User: The target is a NUDIX hydrolase.

Target sequence: MHPPQPLMILVAGPYRSGTGDDPALIAANVRAMNDMAVRLFRAGHLPVLGEWFALPLIEHAGSRQIGDEIFNEIFHPVARRLVARCDACLRIGGPSKGADEMVELSRSMGKQVFFSFDEVPGCA

Starting binder: SDDLTLYEILAIIGYEGYYKILKAFAKEQGFSKEQAREVIFLMIKNGDKTQDEFFEYVKEKLQ

Co-folded model of the target and the binder:
Amino acid sequence: MHPPQPLMILVAGPYRSGTGDDPALIAANVRAMNDMAVRLFRAGHLPVLGEWFALPLIEHAGSRQIGDEIFNEIFHPVARRLVARCDACLRIGGPSKGADEMVELSRSMGKQVFFSFDEVPGCA
Amino acid sequence: SDDLTLYEILAIIGYEGYYKILKAFAKEQGFSKEQAREVIFLMIKNGDKTQDEFFEYVKEKLQ
Repeated sequence: MHPPQPLMILVAGPYRSGTGDDPALIAANVRAMNDMAVRLFRAGHLPVLGEWFALPLIEHAGSRQIGDEIFNEIFHPVARRLVARCDACLRIGGPSKGADEMVELSRSMGKQVFFSFDEVPGCA
Repeated sequence: SDDLTLYEILAIIGYEGYYKILKAFAKEQGFSKEQAREVIFLMIKNGDKTQDEFFEYVKEKLQ
């Protein structure tokens, strides 16, 4: 019996999309992605969110509010660079242009794309 | 009065919920695994269609 190979999996879901920049709704989107990340970790994989890398950089670079020039410089390009390093992308949540871009980019680079936790290897 | 678009359905039940519906449709059509995956990717680019319009589009495109 060969166990599934661990994957580095980008979790792609809405961050700002559909929130009107309401901090509580953004926090709920982040919680949903973090909850999925814990599930992926427990299945033996390495989860990654673009937000884990982008948000500390945005803060340190001096962004003063979501969507400002510094935020826009860093937020999506970090996620795009992460796609190249990940083995797969798992799409969650509702409509989001950014999350769909990560899915399309992952597909174009020959990465695995999952649309449900059930599709991830090593899950019952 | 009007049917929901794919984007509106997706907003209600999320990708995980709607992906199951798309897989069932593909199985009903007798699509290969490769074709079934293509249905899901076509959904991303066709969110303004109703489900009936999308299913008819997919049947024409993949058969």

Everything said here about structures and binding comes from computational prediction, not measurement.

The first round is K20E, at a binder lysine in helix 2 with no steady target contact. What happens?

Reply: Predicted stability is essentially unchanged. The glutamate finds no lasting partner either, which may be why reversing the charge matters little. The starting binder remains the reference, the design each mutation is made on and compared with.

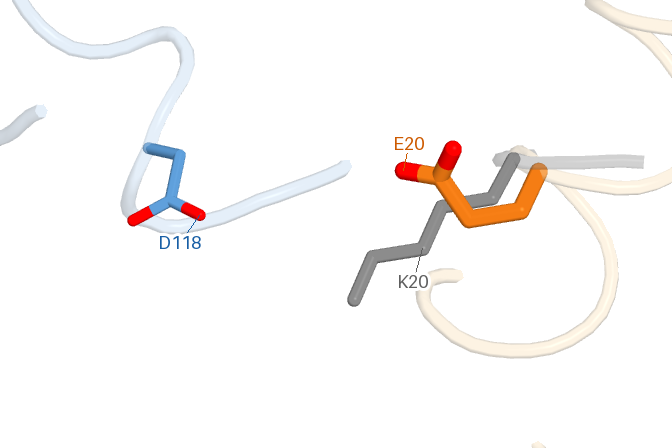
K20E near target D118, with the old side chain gray, the new one orange and target residues blue. In every panel, a dashed line is a polar contact in that particular model; some don't hold up in repeat predictions, and the text doesn't count them.

User: Binder E38, in helix 3, forms a salt bridge with target R107. What about E38Y?

Reply: It is predicted to destabilize the complex and is dropped. The tyrosine cannot be placed reliably, but losing the negative charge opposite R107 is a plausible cause.

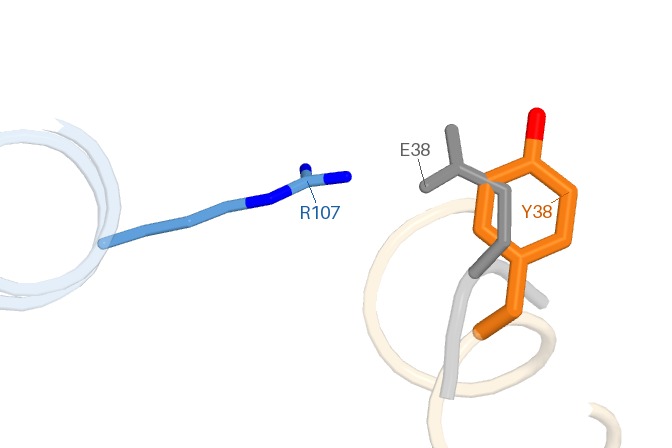
E38Y with target R107.

User: Next is Y15W/E16D, in helix 2. Y15 rests against target R91 and F115 and hydrogen-bonds to D100 and, backbone to backbone, G93. E16 touches and hydrogen-bonds to target S116.

Reply: The pair is predicted to stabilize the complex and becomes the reference. W15 loses the D100 bond, keeps the other contacts and adds target I92, while D16 retains the S116 bond. Binder K45 loses its salt bridge to target E104 in this model. The larger ring may cover the surface better, though this round cannot separate the mutations.

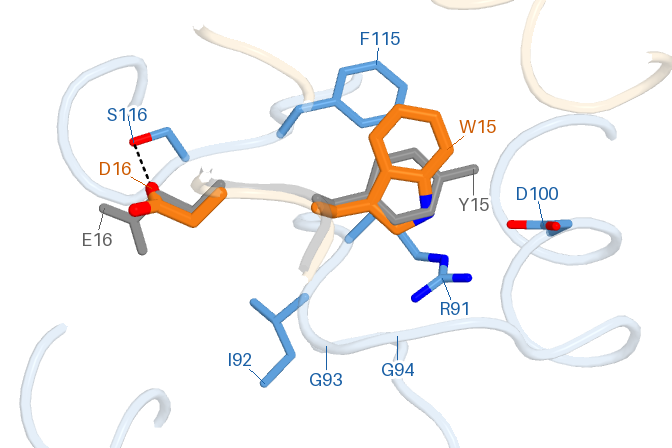
Y15W/E16D with target R91, I92, G93, D100, F115 and S116.

User: And I40P, where the helix 3 isoleucine lies against target F115?

Reply: The prediction is a more stable complex, so P40 is carried forward. Proline also touches F115, while binder R37 loses its links to target V113 and E119. These contacts do not explain the gain.

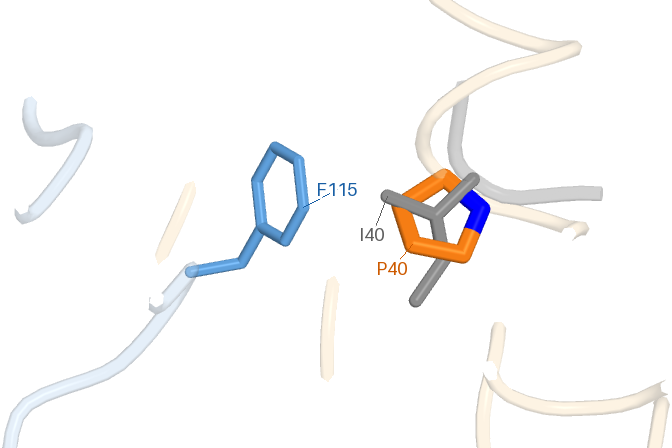
I40P with target F115.

User: Neighboring F41 sits against target V103, R107, V113 and F115. How does F41D fare?

Reply: It is predicted to destabilize the complex severely, so F41 stays. Aspartate forms a salt bridge with R107, but binder E38 loses its own, and the ring's packing disappears. A small charged group probably suits this largely nonpolar patch poorly.

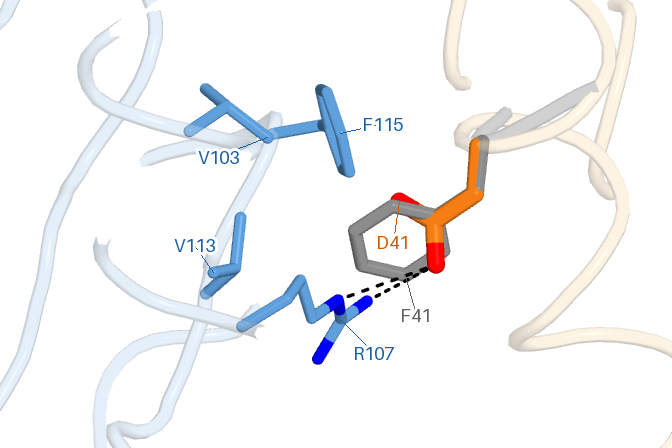
F41D with target V103, R107, V113 and F115.

User: What about Y19L/K45T? Y19, in helix 2, touches target F115, S116 and E119, hydrogen-bonding to the last. K45, in helix 3, pairs with target E104 in the current reference.

Reply: Strong destabilization is predicted, and neither is kept. Leucine still touches F115 and E119 but loses S116 and the hydrogen bond, and threonine only grazes E104. Either loss could be responsible, and a new salt bridge from binder K23 to E119 apparently cannot compensate.

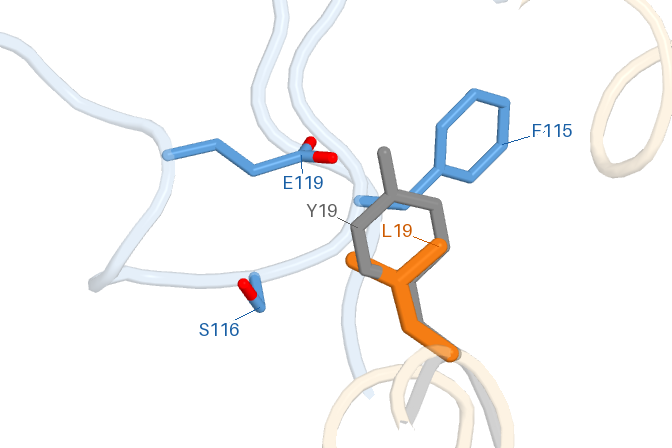
Y19L with target F115, S116 and E119.

User: In D16E/I44R, the old aspartate just brushes target F115, S116 and F117, and the helix 3 isoleucine contacts target D100, V103 and F115. What follows?

Reply: Together they are predicted to destabilize the complex, so the reference stands. E16 touches S116, and R44 exchanges the isoleucine's contacts for packing and a salt bridge with target E104. Lost nonpolar packing may outweigh the new charge pair, but neither mutation is isolated.

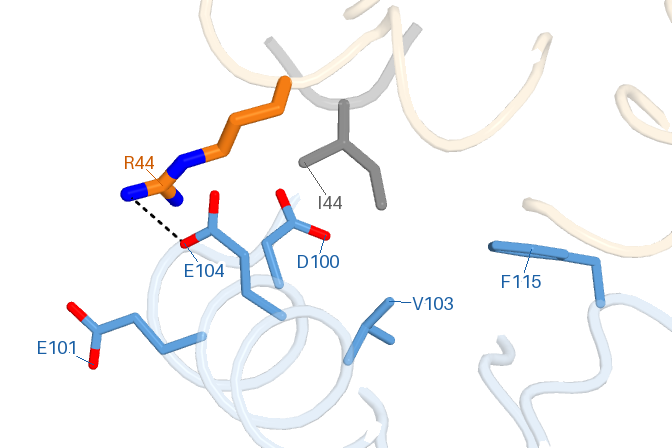
I44R with target D100, V103, E104 and F115.

User: How about W15Y/F41R? W15 meets target R91, I92, G93 and F115, and F41 covers target V103, R107, V113 and F115.

Reply: The modelled complex is much less stable, and the pair is discarded. Y15 lacks the I92 contact. R41 bridges to target E104 but loses V103 and V113 and brings a positive charge close to R107. Poorer packing and repulsion could both contribute.

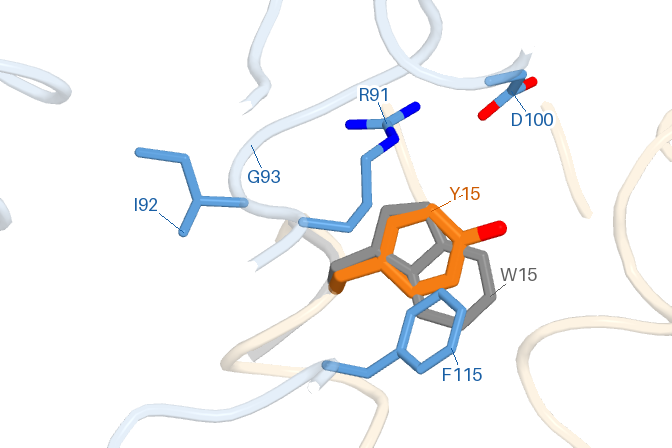
W15Y with target R91, I92, G93, D100 and F115.

User: F41E/K45R changes that same phenylalanine and the lysine paired with target E104. What is the result?

Reply: This is predicted to destabilize the complex greatly, leaving the reference in place. Neither new side chain has a dependable position. Removing the ring is a reasonable suspect given F41D, though the mutations' shares are unknown.

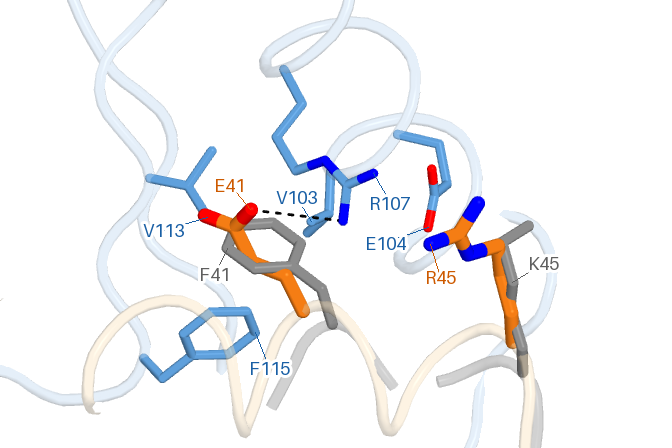
F41E/K45R with target V103, E104, R107, V113 and F115.

User: What does W15Y do alone, replacing the tryptophan against target R91, I92, G93 and F115?

Reply: It is predicted to destabilize the complex, so W15 stays. Tyrosine keeps those contacts except I92. Elsewhere, binder I44 shifts from target F115 to E104, and binder D16 bonds to the backbone of target F117. This comparison supports tryptophan itself, probably for its broader packing surface.

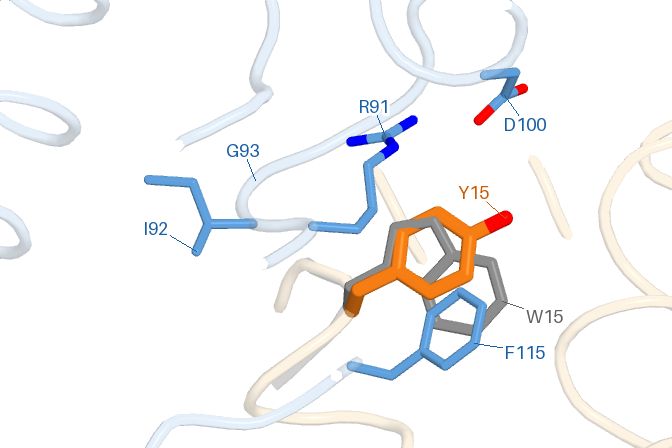
W15Y with target R91, I92, G93, D100 and F115.

User: And E38W, at the glutamate paired with target R107?

Reply: A large loss of stability is predicted, and E38 is retained. The tryptophan's placement is uncertain. Like tyrosine, it is bulky and uncharged, which suggests that the salt bridge matters or that large rings fit poorly here.

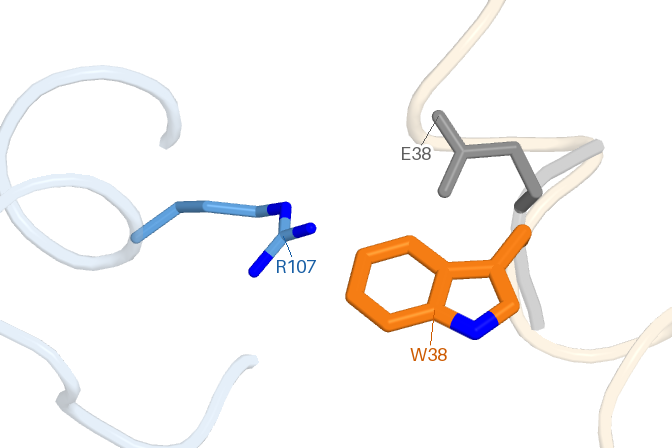
E38W with target R107.

User: What about K45R alone, at the salt bridge to target E104?

Reply: Predicted stability stays about level, and the reference keeps lysine. Arginine makes the same bridge, so either positive side chain seems to serve. That also points to F41E as the main cost in F41E/K45R.

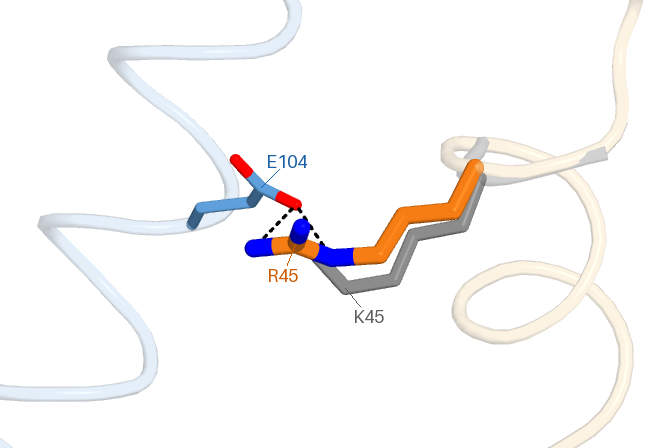
K45R with target E104.

User: Binder G47 lies in a loop, with no regular target contact. How does G47Q do?

Reply: It is predicted to stabilize the complex and joins the reference. Glutamine hydrogen-bonds to target D100, and binder I44 adds contact with target E104. The amide likely helps by reaching a polar partner that glycine, lacking a side chain, cannot.

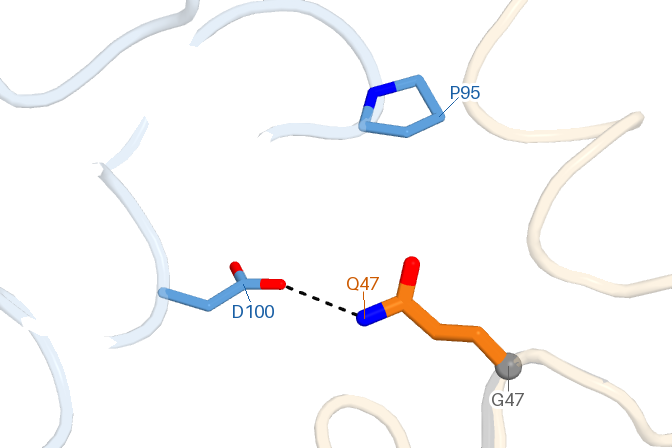
G47Q with target P95 and D100.

User: Next is P40I/K45H. The proline touches target F115, and the lysine pairs with target E104.

Reply: The computed complex is less stable, so both are dropped. I40 still touches F115. H45 contacts and hydrogen-bonds to E104 without a salt bridge, and binder I44 loses target V103 and E104. A mostly neutral histidine may be a weaker partner, but undoing I40P could also account for the result.

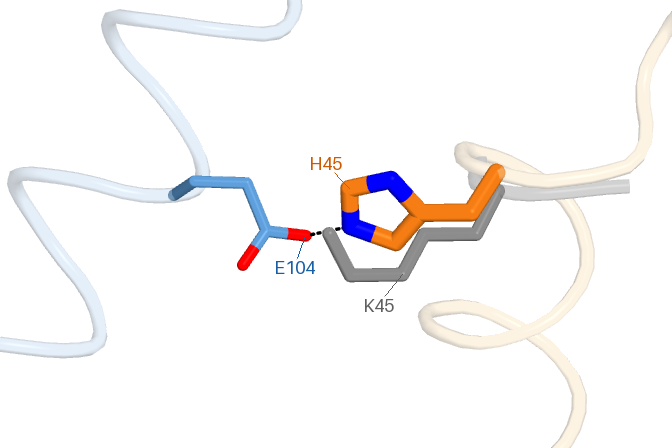
K45H with target E104.

User: Binder I44 now lies against target D100, V103, E104 and F115. What does I44Y do?

Reply: It is predicted to destabilize the complex sharply and is not kept. Tyrosine touches only D100 and E104, and binder K45 loses its salt bridge. The ring probably cannot fit where isoleucine meets V103 and F115, contacts that arginine also lacks.

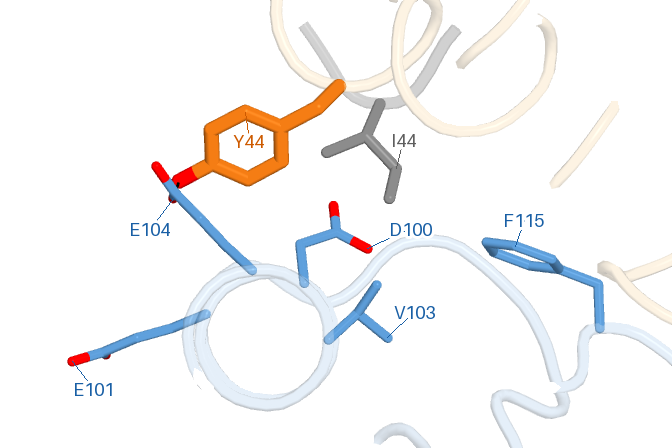
I44Y with target D100, V103, E104 and F115.

User: And D16T/Q47H? D16 currently touches target S116, and Q47 hydrogen-bonds to target D100.

Reply: Predicted stability falls steeply, so the reference holds. Neither replacement keeps a steady target contact. Losing both interactions is a likely cause, but their contributions cannot be separated.

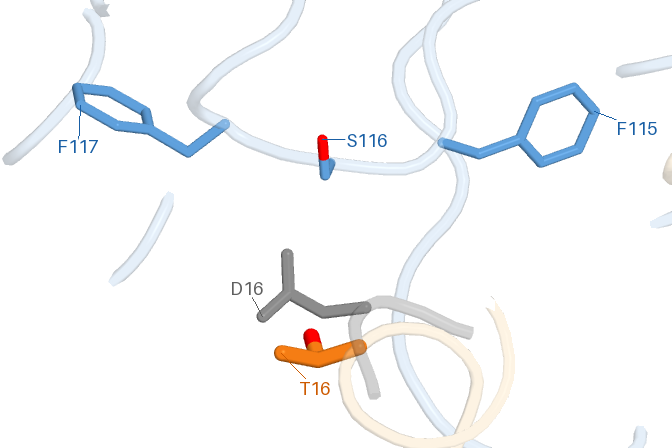
D16T with target F115, S116 and F117.

User: Which design comes out best overall?

Reply: The one carrying Y15W/E16D/I40P/G47Q. It is predicted to form a far more stable complex than the starting binder, with a confidently modelled interface.

Its sequence: SDDLTLYEILAIIGWDGYYKILKAFAKEQGFSKEQAREVPFLMIKNQDKTQDEFFEYVKEKLQ

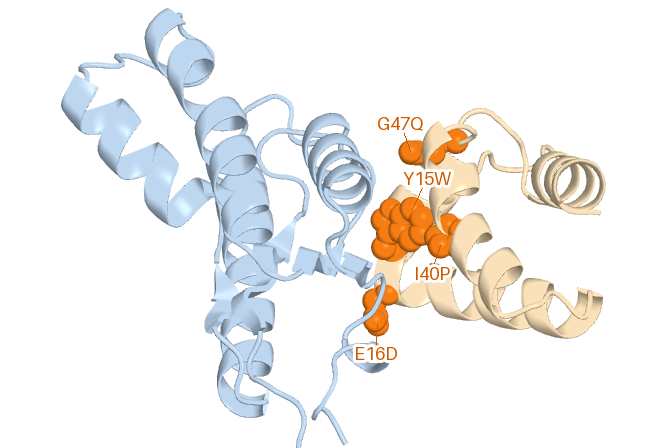
The final complex, with the target pale blue, the binder pale orange and side chains that differ from the start as orange spheres.

User: What does this target want from a binder?

Reply: The predictions favor nonpolar packing around target F115. On the binder, that means tryptophan at 15, which also meets target R91 and G93, phenylalanine at 41 over target V103 and V113, and compact isoleucine at 44. Proline is preferred to isoleucine at 40, for unclear reasons. Binder Y7, L10 and A11 cover target P95, though no round varies them.

Around that core, they favor matched polar partners: glutamate at 38 for target R107, lysine or arginine at 45 for target E104, and glutamine at 47 for target D100. Binder D16 beside target S116 and binder Y19 beside target E119 have support only from paired mutations.

They argue against charge at 41, large rings at 38 or 44, and giving up nonpolar packing to gain a salt bridge.